# Refining an antibody interface against a HicA family toxin

The target is a bacterial addiction module toxin of the HicA family.

Target sequence: MVASCIHRTSSRRSATIVSSLTPVDYKKFDKFLRYVGCEFVRQKGDHRIYHKANLKRPIVIPAVKDIPIFIILNNLRVLGISKEEYLHILNIKTK

Starting antibody Fv, numbered sequentially along each chain: VH: EVQLVQSGAEVKKPGASVKVSCKASGYTPHMLLFHWVRQAPGQGLEWIGGILPTYRQKYYRRKFQGRVTMTADTSTSTVYMELSSLRSEDTAVYYCARAKFFIETGTDVIAYWGQGTLVTVSS VL: DVQVTQSPSSLSASVGDRVTITCRSSQSIDLLDWLTQLSWYLHKPGKAPQLLIYDASNRASGVPDRFSGSGSGTDFTLTISSLQPEDFATYYCLQGDFTKSTFGQGTKVEIK

A model of the two together, with the target as the first chain:
């Protein structure tokens, strides 16, 4: 899903893709999830569980200040949301 | 099909360092999670740590913290593990491995393994 | 840290036998099963490990249907319904996520 970046033959690097994701506070990720139609179901221990119709599995995140990037990536794959769309939403809709 | 090819066997003295490389080839449309695992003679498999190369995110088992360094060169699809301050008990076959994402469960699971690299630490 | 214990450490069996291997974690991984990841591997001397079962019960592609996994919470089981000559190997469970993973100590299955 990163095939969109290199269609130019010029010398410009596609530098924005590689380092754009960072760990994120769970409260900010919660706002993203709600924006894309997920509903909070419950918290089990230190994990929060969300649901949305037509998902292969529920969305689960740890309730921590710095959600690891691989957890973010896995949840985006389950949601069918690109990294670029996620970052756009995160910057505009989650203050 | 993913293939992982590791660097050759090494013989080291106590106190030295070793750096093992692992080149991924075949079908690899995205850099995925890589793991390093070892097996000492007569012992079971032991997880050392992992790296997400694209985002330079790394996690090490506590017992290796401070002695292990994992790096990657995404332009050559190669990951590296360096283990310093070697001891005789570090003699082992070192495996690199790569995760596959299973959408059915939403998880990354170690699924592809390199051939292993024997590192011998002897006085 | 989560401790993972396999039993038995070794066993002897004949071709055709039903073999059961248990993996027990020191902490429950129930309700996070689809995140906590418990997988089973086969390992023969001189070869790389091979994934058999992922997320407790899902057979990896190309793995014969005589291999099955089950369990939840702290107790997980790998079953080989009818042991074949190529199944004599050491089996490992792996518990954890990308931030921390732990192998069981292994179960050696030997021909008798």

All structures and binding outcomes described here come from computation, not measurement.

## CDR-H2 and the edges of the interface

The first variant is VH Tyr59→Phe + VL Leu31→Gln. In the starting design, the tyrosine only grazes target Pro68, and the leucine target Lys44. The predicted call is reduced binding, so the start remains the incumbent. The variant has no reliable pose, and such faint original contacts do not explain the loss.

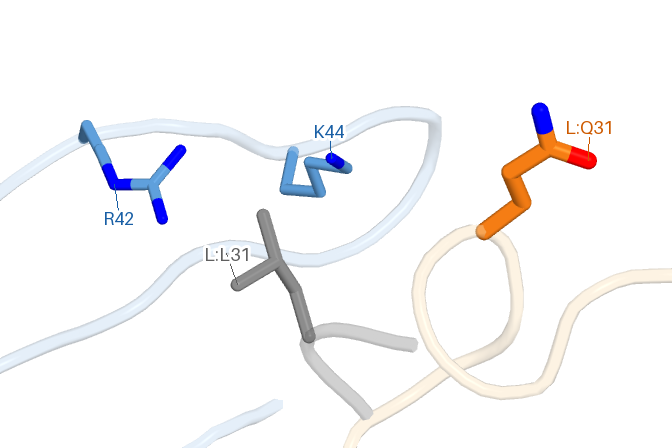
VL Leu31→Gln is overlaid on the earlier pose, with the old side chain gray, the new one orange, and target Arg42 and Lys44 blue. Only one of the repeated predictions is pictured each time, with dashes for its possible hydrogen bonds; the text follows the consensus of the predictions, so the two can differ.

In VH Gln57→Phe + VH Glu104→Lys, the original glutamine rests against target Ile69 and hydrogen-bonds to its backbone, while the glutamate has no steady partner. With this pair, the modelled complex seems more loosely bound. Its geometry is uncertain. Phenylalanine cannot supply that hydrogen bond, and lysine adds positive charge against a basic target, so either could be responsible.

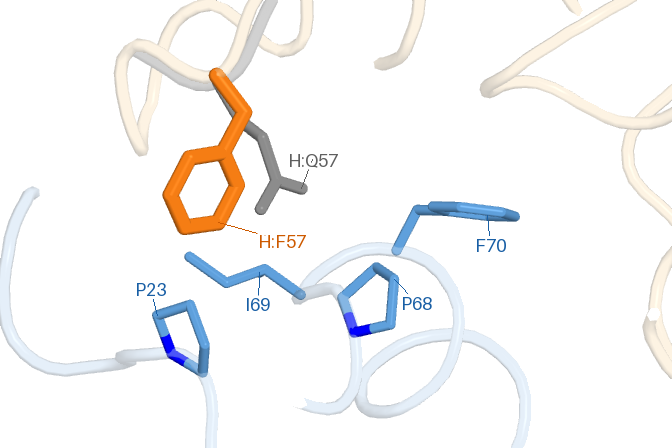
VH Gln57→Phe is overlaid on the earlier pose beside target Pro23, Pro68, Ile69 and Phe70.

VH Thr54→Tyr + VL Asp97→Leu replaces a threonine with no lasting target contact and a CDR-L3 aspartate that lies against target Phe70. My guess from the prediction is that the pair weakens binding. No dependable pose emerges to show whether added bulk or lost charge is the cause.

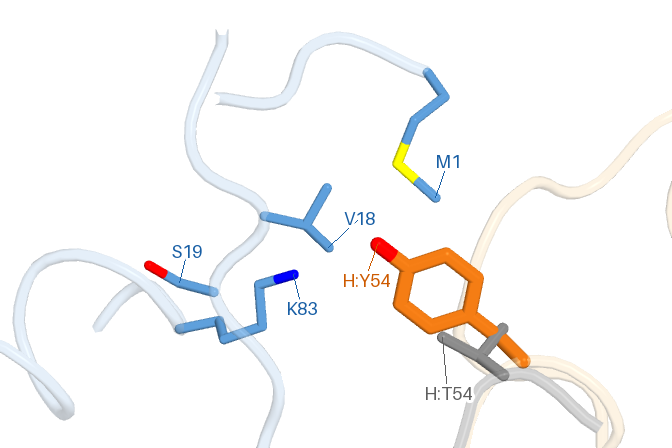
VH Thr54→Tyr is shown with target Met1, Val18, Ser19 and Lys83.

## The VH loops along the target's helices

VH Asp108→Leu changes a CDR-H3 residue that hydrogen-bonds to target Asn74 and forms a salt bridge with target Arg77. The replacement is predicted to render the antibody less potent at binding. The new contacts cannot be assigned, but a leucine side chain can make neither polar interaction, which probably suits this stretch of helix poorly.

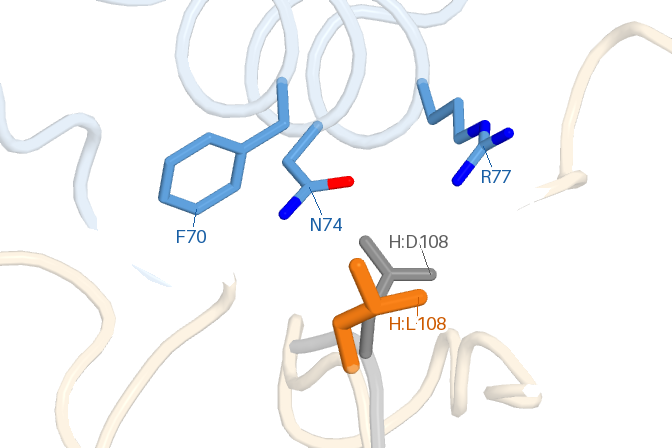
VH Asp108→Leu is overlaid on the earlier pose beside target Phe70, Asn74 and Arg77.

VH Met31→Asp alters a CDR-H1 methionine that has no steady contact with the target. With aspartate installed, the antibody is expected to prove a far superior binder, and this variant becomes the incumbent. VH Asp31 nestles against target Leu73, makes a backbone hydrogen bond with target Arg77 and forms a salt bridge with target Lys83. The likely lesson is that an idle position can become an anchor when its charge complements a nearby target side chain.

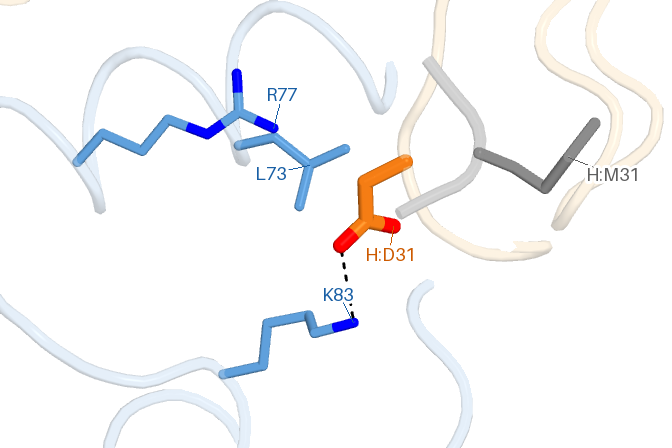
VH Met31→Asp is shown with target Leu73, Arg77 and Lys83, the old binder overlaid on the new pose.

VH Gln57→Glu puts a charge on a CDR-H2 residue that, in this incumbent, simply leans on target Ile69. The computed verdict is reduced binding. The antibody adopts a different pose, with the glutamate touching target Leu73 and pairing with target Lys83. Those are the partners of VH Asp31 in the incumbent, so the two acids may compete for one site. A new salt bridge need not be a net gain.

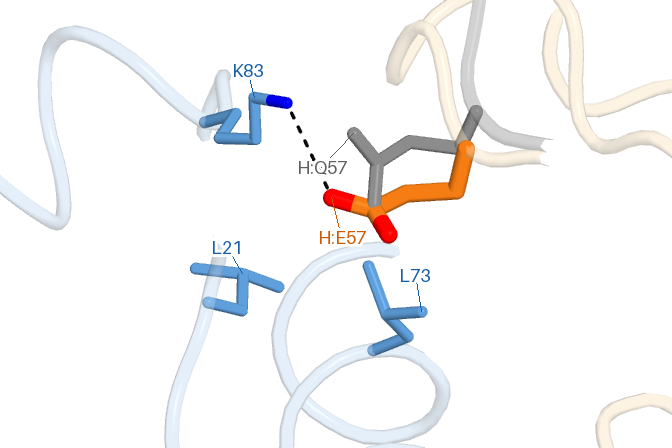
VH Gln57→Glu is shown with target Leu21, Leu73 and Lys83, the old binder overlaid on the new pose.

VH Gln57→Leu makes the same neighbour of target Ile69 hydrophobic. With leucine, the predicted complex seems far more loosely bound. The antibody cannot be placed with confidence. Taken with the phenylalanine and glutamate variants, this suggests that the position prefers a neutral, polar side chain despite its nonpolar partner.

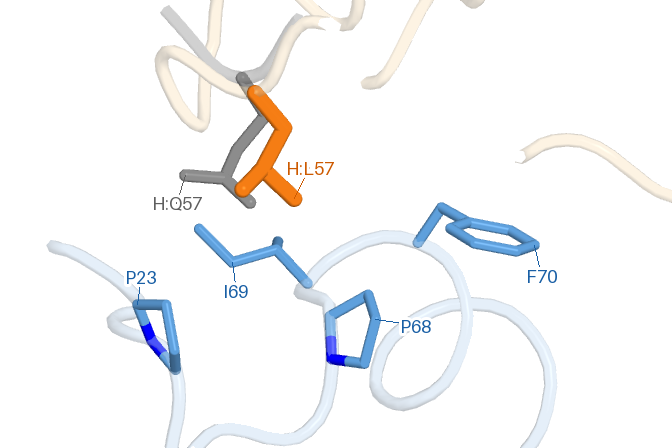
VH Gln57→Leu is overlaid on the earlier pose beside target Pro23, Pro68, Ile69 and Phe70.

## Aromatic and aliphatic contacts of both chains

VH Phe101→Pro + VL Phe98→Lys removes two rings, the first lying against target Asn74 and Arg77, the second against target Phe70. My reading of the prediction is that the pair greatly weakens binding. Proline keeps only the contact with target Arg77, while lysine leaves for target His47 and a salt bridge with target Asp46. VH Leu52 and VH Tyr59 now reach target Phe70, but VL Asp97 loses it, and VH Asp108 loses its hydrogen bond to target Asn74. The new contacts apparently do not repay the disruption along the helix, though neither replacement can be blamed alone.

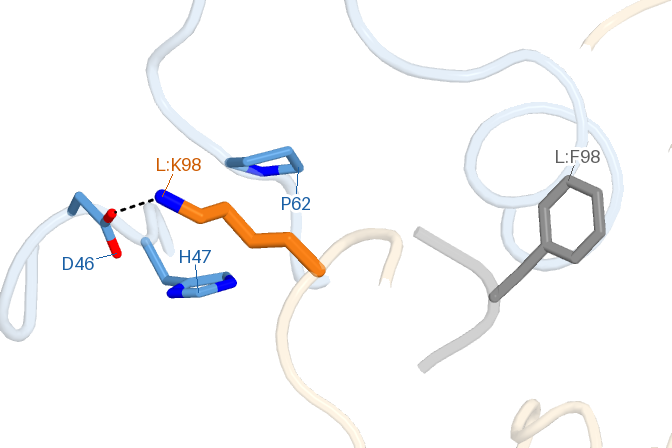
VL Phe98→Lys is shown with target Asp46, His47 and Pro62, the old binder overlaid on the new pose.

In VH Tyr55→Asn + VL Leu31→Tyr, the outgoing tyrosine touches target Leu21 and Ile69, and the outgoing leucine touches target Lys44. The predicted call is sharply reduced binding. There is no trustworthy pose to inspect. Asparagine may be too small to cover the hydrophobic pair, or the new tyrosine may crowd CDR-L1.

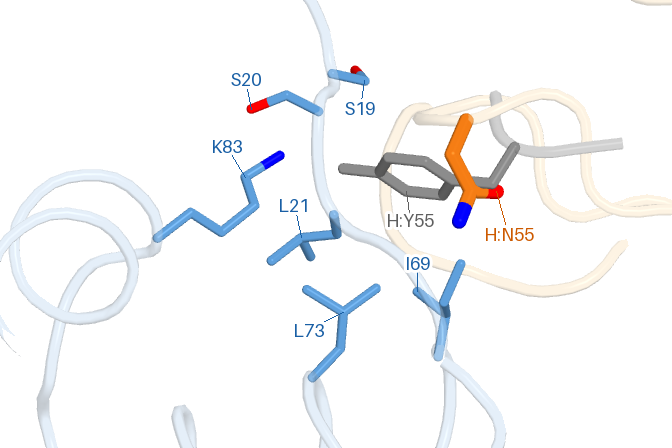
VH Tyr55→Asn is shown with target Ser19, Ser20, Leu21, Ile69, Leu73 and Lys83.

VL Leu35→Lys changes a CDR-L1 leucine that rests on target Arg57. With lysine, the complex seems much more loosely bound in the model. The new side chain finds no steady partner, and the backbone hydrogen bond between VH Gly106 and target Arg57 disappears. Repulsion between lysine and arginine plausibly accounts for both losses.

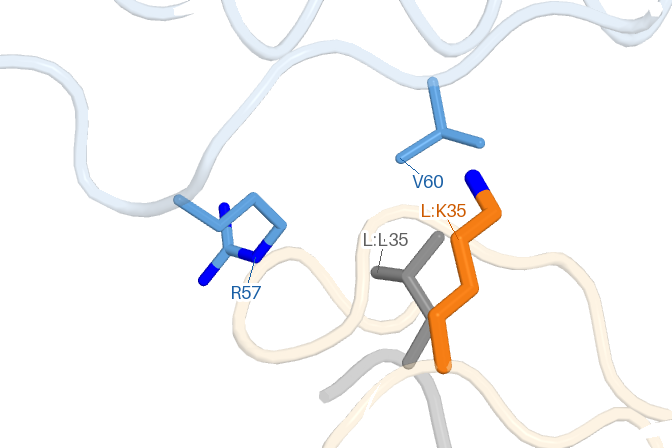
VL Leu35→Lys is shown with target Arg57 and Val60.

VH Tyr55→Phe removes just the hydroxyl from the ring that covers target Leu21 and Ile69. My expectation from the model is that this weakens binding severely. Yet phenylalanine keeps both contacts and adds target Ser19, while VH Ile103 gains target Val78. The contacts do not explain the result, although both variants at this position fit a need for ring and hydroxyl together.

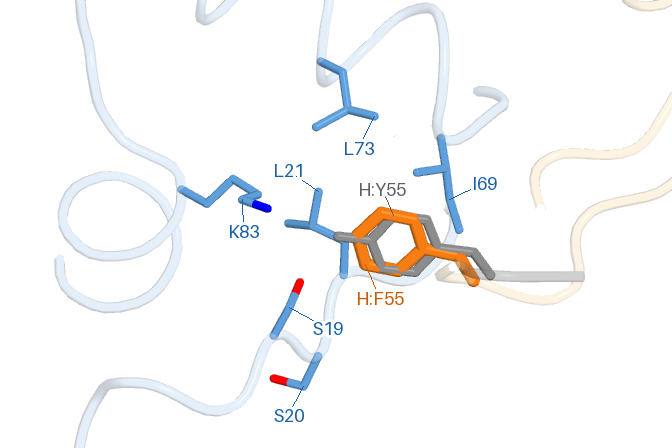
VH Tyr55→Phe is shown with target Ser19, Ser20, Leu21, Ile69, Leu73 and Lys83.

## CDR-L1 and the surface around target Asn74

VL Leu32→Asp replaces a leucine with no consistent target contact. It renders the antibody more potent in predicted binding and joins VH Asp31 in the incumbent. The aspartate touches target Ile49, while VL Trp34 loses contact with target Val60. That exchange hardly explains the gain. An acid may suit the positive surroundings, including target Lys44, even without a salt bridge.

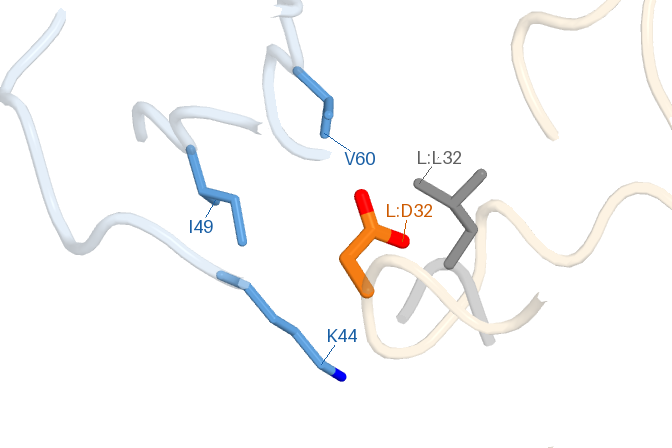
VL Leu32→Asp is shown with target Lys44, Ile49 and Val60.

VH Asp108→Asn keeps the shape but removes the charge of the residue bonded to target Asn74 and Arg77. With asparagine installed, the antibody is predicted to be an inferior binder. The hydrogen bond to target Asn74 survives, but the salt bridge goes, the pose shifts, and VH Gly106 loses its backbone hydrogen bond to target Arg57. As with leucine here, the missing negative charge is a likely cause.

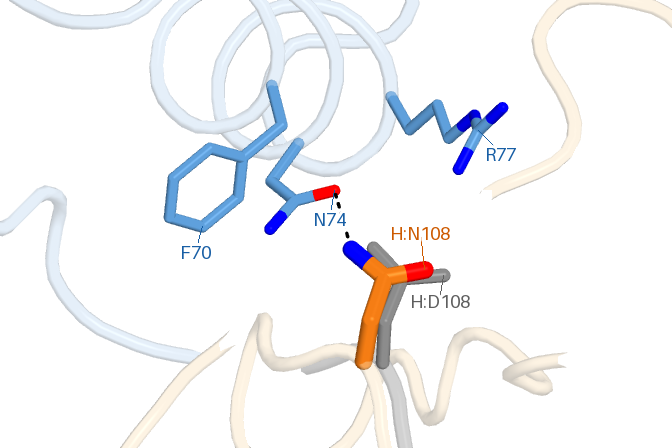
VH Asp108→Asn is shown with target Phe70, Asn74 and Arg77.

VH Asp108→Glu + VL Phe98→Leu lengthens that same partner of target Asn74 and Arg77 and trims a side chain lying on target Phe70. The pair is computed to make the antibody a more potent binder, and both replacements enter the incumbent. Glutamate keeps the hydrogen bond to target Asn74 without the salt bridge, and leucine still meets target Phe70. VH Tyr59 gains contacts with target Pro68 and Phe70. Meanwhile, VH Tyr55 gives up a hydrogen bond to target Lys83, VL Leu31 leaves target His47, and VL Asp97 leaves target Phe70.

Repacking around target Phe70 may drive the gain, but the two replacements cannot be credited separately. Across the variants at VH position 108, keeping an acid appears to matter more than keeping that particular salt bridge.

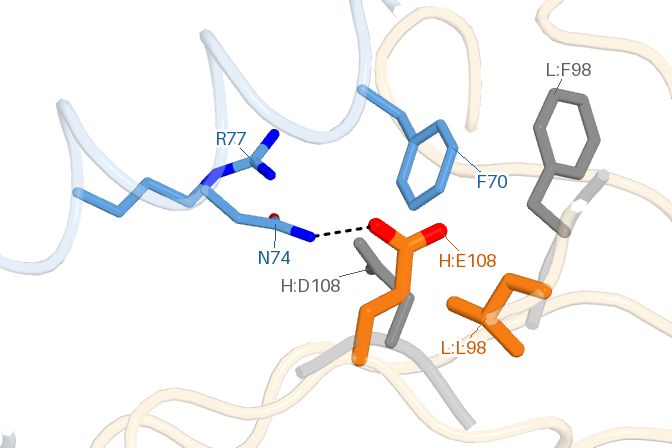
VH Asp108→Glu + VL Phe98→Leu is shown with target Phe70, Asn74 and Arg77.

VL Trp34→Gly removes a side chain that spans target Arg57, Val60 and Asn74 in the incumbent. The prediction calls for a large drop in binding. No convincing pose remains. Glycine probably leaves a gap where the broad indole ring sat, and it may also loosen the loop.

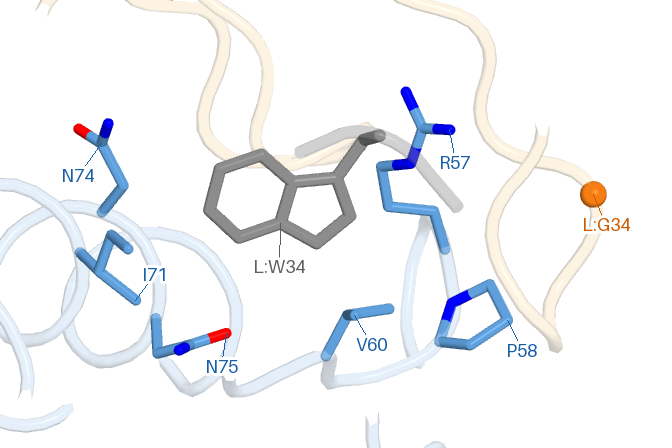
VL Trp34→Gly is overlaid on the earlier pose beside target Arg57, Pro58, Val60, Ile71, Asn74 and Asn75.

VL Trp34→Gly + VL Gln37→Thr removes the same tryptophan and also changes a glutamine with no steady target partner. With both, the modelled complex seems far more loosely bound than the incumbent. The pose is again unresolved, and threonine does not appear to make up for the missing ring.

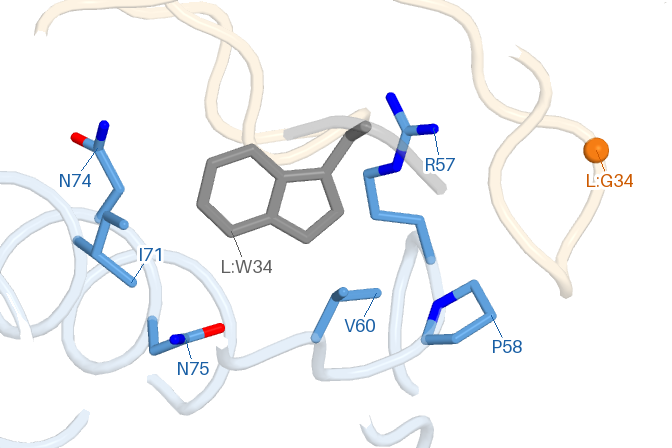
VL Trp34→Gly from the paired variant is overlaid on the earlier pose beside target Arg57, Pro58, Val60, Ile71, Asn74 and Asn75.

## The whole interface

The best design overall carries VH Met31→Asp + VH Asp108→Glu + VL Leu32→Asp + VL Phe98→Leu. It is predicted to bind far better than the start, and its interface is modelled with moderate confidence.

Final sequence: VH: EVQLVQSGAEVKKPGASVKVSCKASGYTPHDLLFHWVRQAPGQGLEWIGGILPTYRQKYYRRKFQGRVTMTADTSTSTVYMELSSLRSEDTAVYYCARAKFFIETGTEVIAYWGQGTLVTVSS VL: DVQVTQSPSSLSASVGDRVTITCRSSQSIDLDDWLTQLSWYLHKPGKAPQLLIYDASNRASGVPDRFSGSGSGTDFTLTISSLQPEDFATYYCLQGDLTKSTFGQGTKVEIK

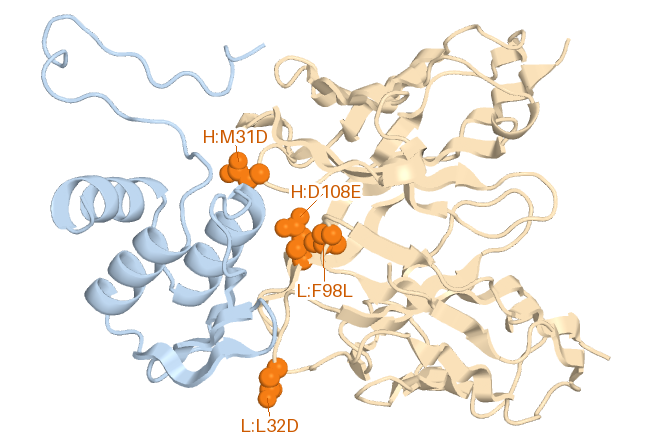
The final complex is shown with the target pale blue, the binder pale orange, and the side chains that differ from the start as orange spheres.

The predictions favor a binder that covers the target's hydrophobic patch at Ile69 and Phe70. VH Leu33, Leu52 and Tyr59 join VL Leu98 and Thr99 around target Phe70, while target Ile69 is best served, among the residues tried, by tyrosine at VH 55 and glutamine at VH 57. Nearby, they favor keeping tryptophan at VL 34, leucine at VL 35 and, on the evidence of a paired replacement only, phenylalanine at VH 101.

Around this core, they favor well-placed acids. The clearest is aspartate at VH 31, facing target Lys83, followed by an acid at VH 108 that hydrogen-bonds to target Asn74. Aspartate is also preferred at VL 32, in a loop where VL Asp30 pairs with target Lys44 and VL Asp33 hydrogen-bonds to target His47.

The predictions argue against lysine beside target Arg57, a neutral residue at VH 108, an acidic or hydrophobic one at VH 57, and stripping either the hydroxyl from VH Tyr55 or the ring from VL Trp34.